User: The target is an endonuclease from Syntrophoarchaeum, possibly just one domain of it: MIKYEGRVGIKGSYIILLENSHDKELEVGKLGEIYFRRGFYAYVGSAMSGIEARIARHLRVEKKTFWHIDYILPEMKVLGLIFAELDAKYECVLAEELSSSFDIIDSFGSSDCKCRSHLFFCPDYERLHKGAFRAFLLIP

The starting minibinder, 68 residues long, is: QKRRFRLIVPFYKGRRIFFFWLRRRYKKEETKEENEELYKAFLRFIRRFARRFRSNDSDEEEKEELRV

Predicted complex (target, then binder):
């Protein structure tokens, strides 16, 4: 049986790398209107029931709006994905590492954790993707 | 250009880290269409990954290209 019917559920955390091609204001649920600068974004999340299904849902165009990221994904280009199989949620660890180096989008995707944000900005893609990869390397 | 996405799976501290990213390309298409192409490519990747993870049958070189 192939992945689609009896897929292997990879538990762990992920980062989605995005490009915003133009300055724009977007309505992000209860956060209201947020101004997004032209440049690159990294979104941090976890999926303990299956990263592959969670990422596929994020990437799918046809879906109900539920998370903050659902409001921005249609408006930004997905450039890449970083993920790892982990036996616990490490998204706050990743977010803390990224917040030390990159600007945050305050309160984005972090309403149920102590982190200030799970969405990060950088005008330089090379810095952002290297930082995102490095954050995974620093997981204890 | 046949392959639009690359996969690197470094091994670090007993963990595999999957890095799946868009190769540098000139693009004139709409954002929605490009994201849909990535979605399809990701589904193809997961299908092949799951087969290789479950199976010990062969180390055959992948001949199928990831497409958008």
């Amino acid at each position: 049986m192939i992945k689609y019917e009896g897929r292997v559920g990879i538990k762990g955390s992920y980062i989605i790398l995005l490009e915003n091609s133009h300055d724009k204001e977007l309505e992000v649920g209860k956060l209201g209107e947020i101004y997004f600068r032209r440049g690159f974004y990294a979104y941090v999340g976890s999926a303990m029931s299956g990263i592959e299904a969670r990422i596929a849902r994020h990437l799918r165009v046809e879906k109900k709006t539920f998370w903050h990221i659902d409001y921005i994904l249609p408006e930004m280009k997905v450039l890449g994905l970083i993920f790892a199989e982990l036996d616990a949620k490490y998204e706050c660890v990743l977010a803390e590492e990224l917040s030390s180096s990159f600007d945050i989008i305050d309160s984005f995707g972090s309403s149920d954790c102590k982190c200030r944000s799970h969405l990060f900005f950088c005008p330089d893609y090379e810095r952002l993707h290297k930082g995102a990869f490095r954050a995974f390397l620093l997981i204890p | 250009q046949k392959r639009r996405f690359r996969l690197i799976v470094p091994f670090y501290k007993g963990r595999r880290i999957f890095f799946f990213w868009l190769r540098r390309r000139y693009k004139k298409e709409e954002t929605k269409e490009e994201n849909e192409e990535l979605y399809k490519a990701f589904l193809r990747f997961i299908r092949r990954f799951a087969r290789r993870f479950r199976s010990n049958d062969s180390d055959e070189e992948e001949k199928e290209e990831l497409r958008v």

Which site are we looking at?

Model: A surface including the target's strand from K77 to E85, helical residues E52 to L59 and Y125 to L137, and neighboring loops. The starting binder has no reliably predicted position there. Every structure here, and every verdict on whether a change helps binding, is computed rather than measured. Each round changes binder residues in the parent, the best design so far.

User: What does K13->R + E36->D do, in a loop and the helix?

Model: Neither old residue has contacts we can trust, and the pair is computed to be unfavorable. Both changes conserve charge, and the binder remains unplaced, so contacts offer no explanation. The parent stays.

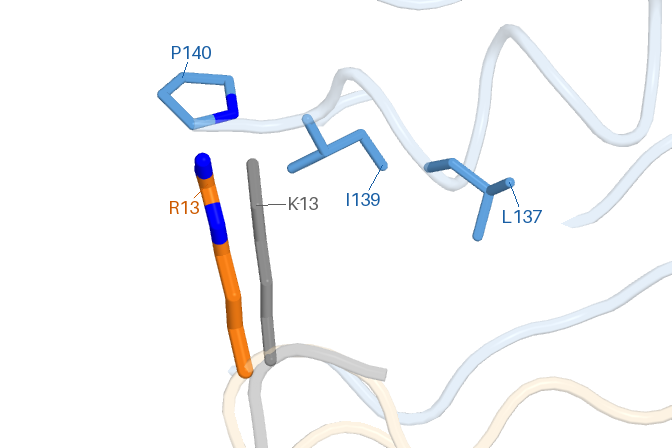
K13->R near target L137, I139 and P140, with the old side chain gray, the new one orange and target residues blue. In every panel, a dashed line is a polar contact in that particular model; only those that persist from model to model count as bonds in the text.

User: And Y12->K + R54->E, in the first strand and a loop?

Model: Their original partners are likewise unknown. This round is also computed to be unfavorable and is dropped. It removes an aromatic ring and reverses a charge, but no dependable complex emerges to show which matters.

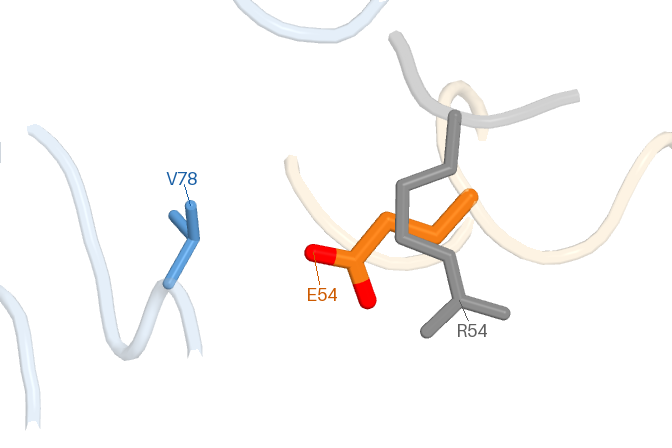
R54->E near target V78, with the old binder superimposed on the new pose.

User: What about W21->Y + R24->Y + L43->I + A50->R?

Model: These span the second strand, a loop and the helix, again without known contacts. Together they are computed to be strongly favorable and become the parent. The binder now has a defined position, with its second strand along the target's strand. Yet the new residues touch little: Y21 grazes target L79 and G80, I43 grazes A56, R50 grazes G6, and Y24 has no lasting partner. They may help indirectly, through the binder's shape.

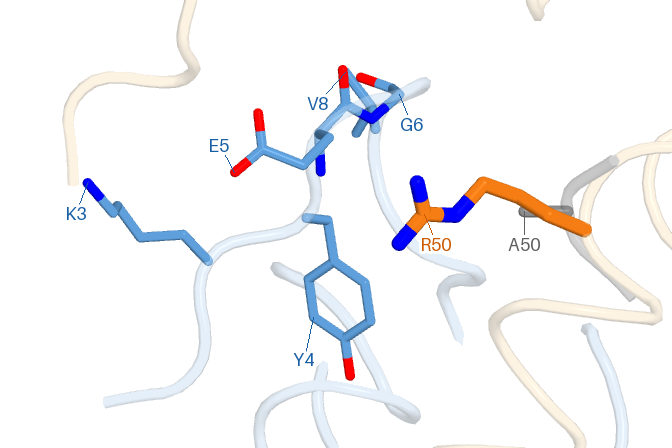
A50->R beside target K3, Y4, E5, G6 and V8.

User: How does I17->L + Y21->V + R50->L + D59->Q fare?

Model: In the parent, strand residue I17 rests against target F133 and F136, Y21 and R50 make those light contacts, and loop residue D59 is free. The set is computed to be strongly unfavorable, and the binder loses its defined position. Leucine may fit the aromatic patch less well than β-branched isoleucine, though any of these changes could be responsible.

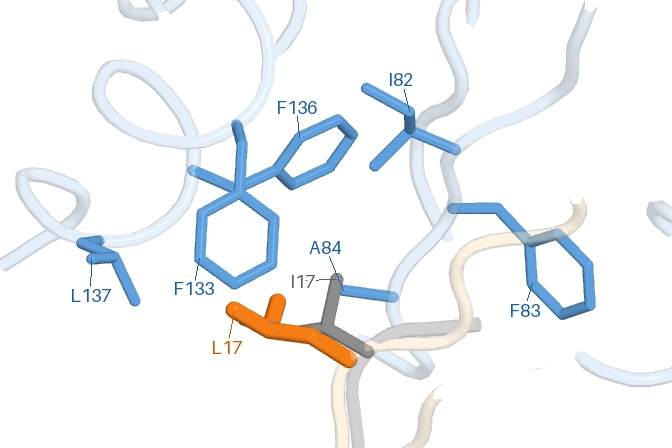
I17->L among target I82, F83, A84, F133, F136 and L137.

User: What happens with R15->M + F19->M + K32->I + E64->L?

Model: On the second strand, R15 lies against target A84 and L86 and hydrogen-bonds to the backbone of I139 and P140, while F19 contacts L17, I82 and H129. Helix residue K32 touches target V61; loop residue E64 has no partner. The prediction is unfavorable, so the parent stands. M15 keeps only A84, M19 touches F133 instead, I32 retains V61 and L64 stays free. Methionine cannot replace arginine's hydrogen bonds, a plausible cost.

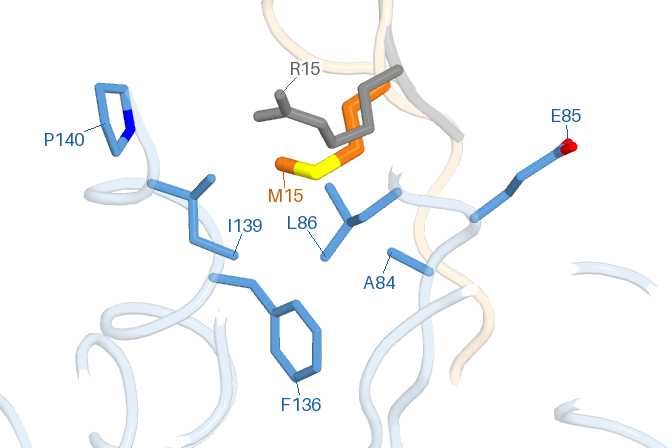
R15->M near target A84, L86, I139 and P140.

User: And P10->T + N35->R + E65->D?

Model: Strand residue P10 touches target F133, and loop residue E65 is free. Helix residue N35 contacts target V78 and hydrogen-bonds to the backbone of L73, M76 and V78. This combination is computed to be favorable and is carried forward. T10 keeps F133, and D65 remains free. R35 retains the L73 and M76 bonds while lying against L59, V61 and V78. Arginine's reach may help here, as may threonine's better suitability for a strand.

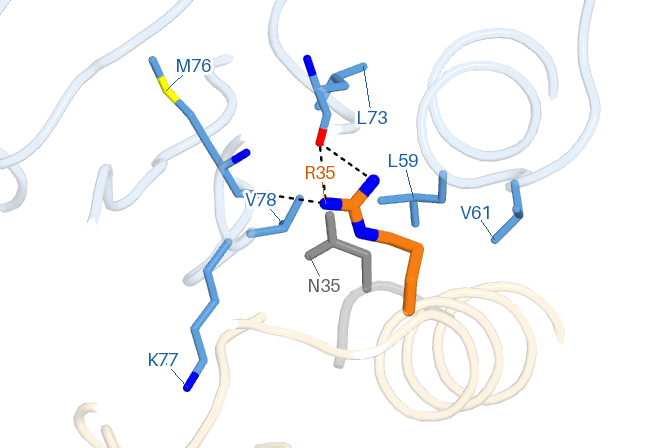
N35->R among target L59, V61, L73, M76, K77 and V78.

User: What comes of Y12->Q + F42->Y + R54->S?

Model: Y12 leans on target L137, and R54 has no lasting contact. Helix residue F42 nestles among target E52, I55, L59, L81 and F83. The round is computed to be strongly unfavorable and is discarded. Y42 now hydrogen-bonds to target H129 and touches F133, while Q12 bonds to the backbone around M76, both far from their former partners. Perhaps the largely hydrophobic pocket tolerates a hydroxyl poorly.

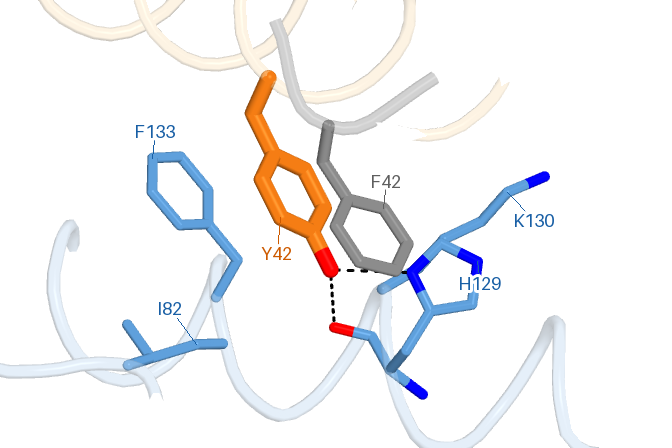
F42->Y near target I82, H129, K130 and F133, with the old binder superimposed on the new pose.

User: How about the loop changes K13->L + R25->E + Y26->K?

Model: K13 brushes target L137 and I139, R25 lies against L79 and Y125, and Y26's backbone hydrogen-bonds to K77. These come out as strongly unfavorable in the prediction. L13 and K26 have no lasting partners, and E25 only skims K77. Binder Y24 and E30 gain contacts, but these apparently fail to offset the loop's losses.

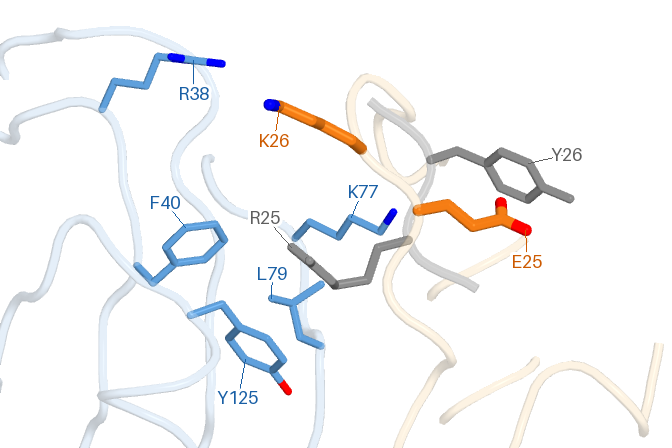
R25->E + Y26->K near target R38, F40, K77, L79 and Y125.

User: And K28->R + E30->D + R35->M?

Model: Loop residues K28 and E30 touch target K77, the former only lightly, and R35 bonds to the backbone of L73 and M76. The trio is computed to be strongly unfavorable, leaving no reliable placement. Methionine lacks the polar tip that both asparagine and arginine offer that backbone, and aspartate has less reach than glutamate; either could contribute.

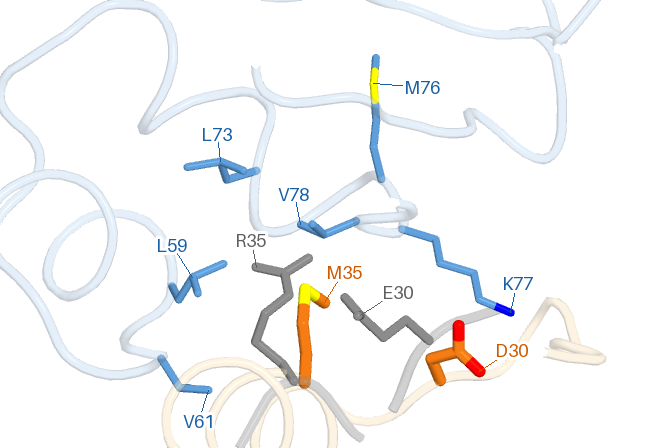
R35->M + E30->D overlaid on the parent's pose, near target L59, V61, M76, K77 and V78.

User: What does K13->I + F20->Y + K32->A give?

Model: K13 skims target L137 and I139, and K32 touches V61. F20 rests on target L81 and pairs with it backbone to backbone. The computed result is strongly unfavorable, again without a dependable complex. A hydroxyl beside L81 or the shortened side chain at 32 might be costly, but this round cannot separate them.

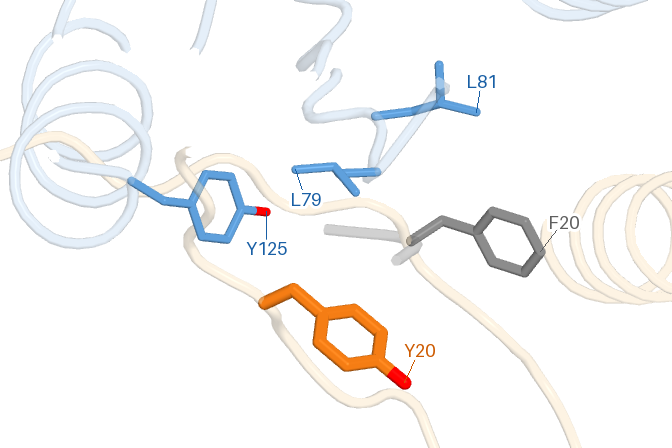
F20->Y overlaid on the parent's pose, near target L79, L81 and Y125.

User: What about K13->V + F18->M + F19->V + E36->V?

Model: Besides K13's light contact, F18 rests on target F83 and pairs with its backbone, F19 contacts L17, I82 and H129, and E36 touches V61. This set is computed to be strongly unfavorable, and the binder cannot be placed with confidence. Removing adjacent rings may undermine the strand's packing.

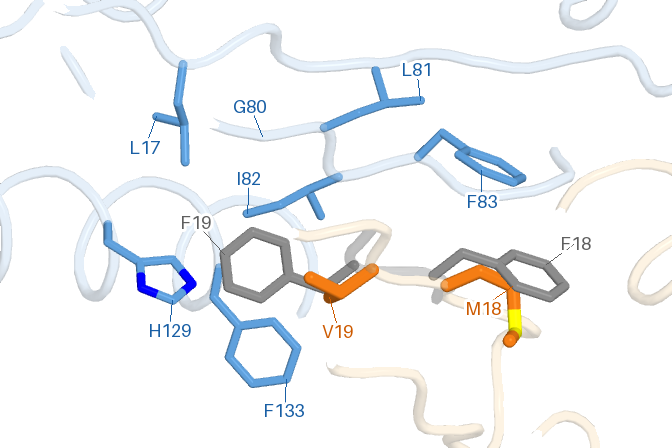
F19->V + F18->M near target L17, L81, I82, F83, H129 and F133.

User: And R48->S + F53->M, in the helix and the following loop?

Model: Neither holds a lasting target contact. The pair is computed to be neutral, and the parent is retained. S48 and M53 also stay clear of the target, which probably explains the tolerance. Elsewhere, binder R25 gains a salt bridge to target E19, while binder F49 loses target I10.

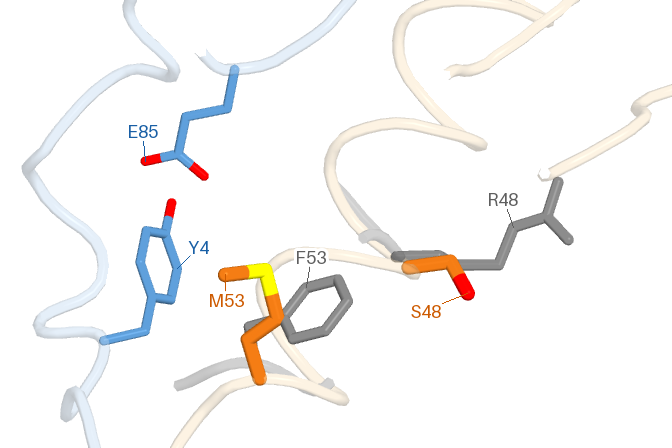
F53->M + R48->S with target Y4 and E85.

User: How does Y12->K + Y21->V + I46->V turn out?

Model: Y12 touches target L137, Y21 grazes L79 and G80, and helix residue I46 meets E52. The changes are computed to be strongly unfavorable. Each replacement keeps the same partners, although binder R15 loses its packing against target I139. The contacts do little to explain so large a drop; less bulky side chains may simply cover less surface.

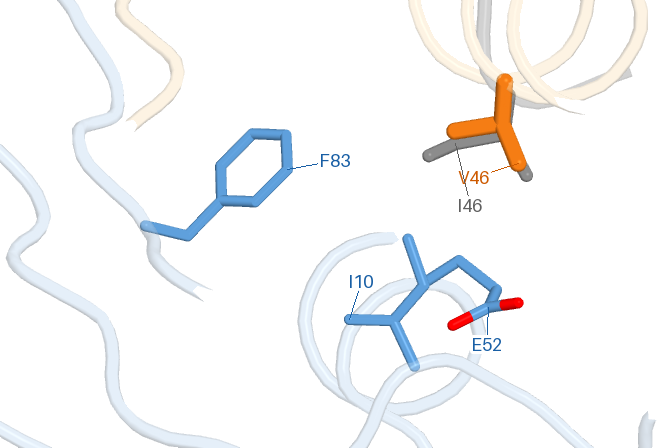
I46->V near target I10, E52 and F83.

User: What of F19->R + K28->E + L38->E + F42->I?

Model: F19 sits by target L17, I82 and H129, and K28 brushes K77. On the helix, L38 covers target L59 and V78, and F42 fills its pocket. This round is computed to be strongly unfavorable. The binder docks differently: R19 touches F133, E28 and E38 are unengaged, and I42 keeps only L59. Adding charge and removing bulk probably weakens the helix's hydrophobic face.

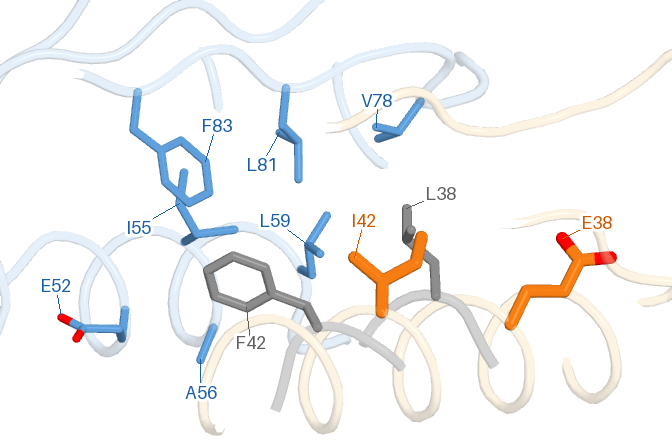
F42->I + L38->E near target I55, L59, V78, L81 and F83.

User: And F19->E + F20->I?

Model: F19 contacts target L17, I82 and H129, while F20 both rests on L81 and pairs with its backbone. The pair is computed to be favorable and becomes the parent. The binder shifts, with E19 hydrogen-bonding to target H129 and touching I82 and F133. I20 preserves the backbone pairing and meets F83. Binder Y21 also bonds to H129, though Y26 loses its bond to K77. Glutamate may give the histidine a partner that methionine, valine and arginine do not, but isoleucine's preference for strands could matter too.

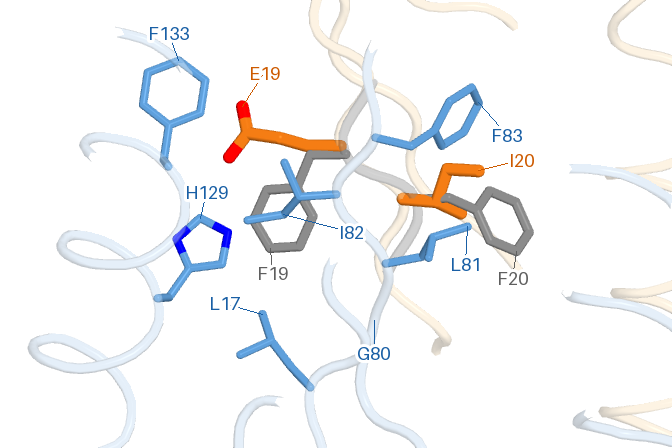
F19->E + F20->I among target L81, I82, F83, H129 and F133.

User: What does Y24->V + E30->D + I43->R + S55->K do?

Model: In this parent, Y24 lies against target K77 and V78 and bonds to the V78 backbone. E30 forms a salt bridge with K77, I43 covers A56 and L59, and loop residue S55 is free. The set is computed to be strongly unfavorable. The binder shifts, and none of the replacements holds a contact. Shortening the loop side chains and putting charge on the helix face probably cost more than binder E34's new salt bridge to K77 returns.

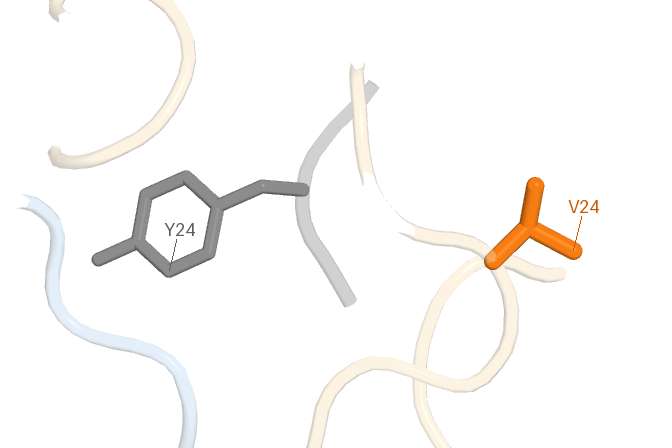
Y24->V with the old binder superimposed on the new pose, and no target residue close enough to draw.

User: Which design is best overall?

Model: The one formed by adding F19->E + F20->I. It is predicted to be far better than the start, with a confidently modelled interface.

Its sequence is: QKRRFRLIVTFYKGRRIFEIYLRYRYKKEETKEEREELYKAFIRFIRRFRRRFRSNDSDEEEKEDLRV

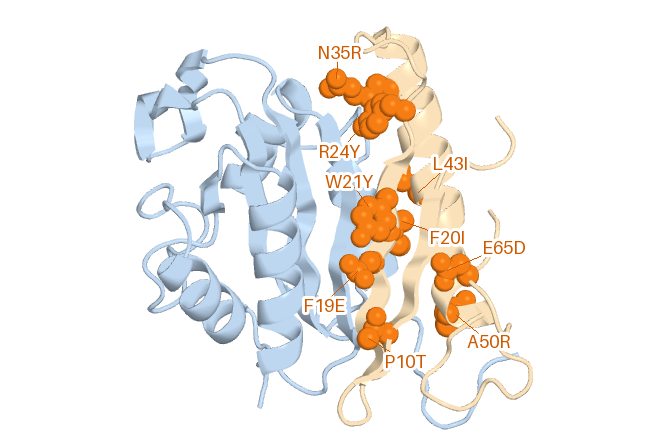
The final complex, with the target pale blue, the binder pale orange and side chains that differ from the start as orange spheres.

User: So what does this target want from a binder?

Model: The predictions favor a strand whose positions 18, 20 and 22 pair with the backbone of target F83, L81 and L79 and carry hydrophobic side chains. Binder I17 and Y12 cover the target's F133, F136 and L137 patch. Hydrogen-bonding groups suit binder 19 and 21, facing target H129, and binder 15 and 35, facing exposed backbone.

On the helix, they favor hydrophobic bulk at binder 39, 42, 43, 46 and 49, particularly phenylalanine at 42 against target L59 and L81. Near target K77, they favor tyrosine at binder 24 and glutamate at 30.

Changes always come in groups, so individual preferences remain inferences. With that caution, the predictions argue against charge at binder 38 or 43, methionine at 15 or 35, and replacing or shrinking the side chains at 12, 21, 30 and 42.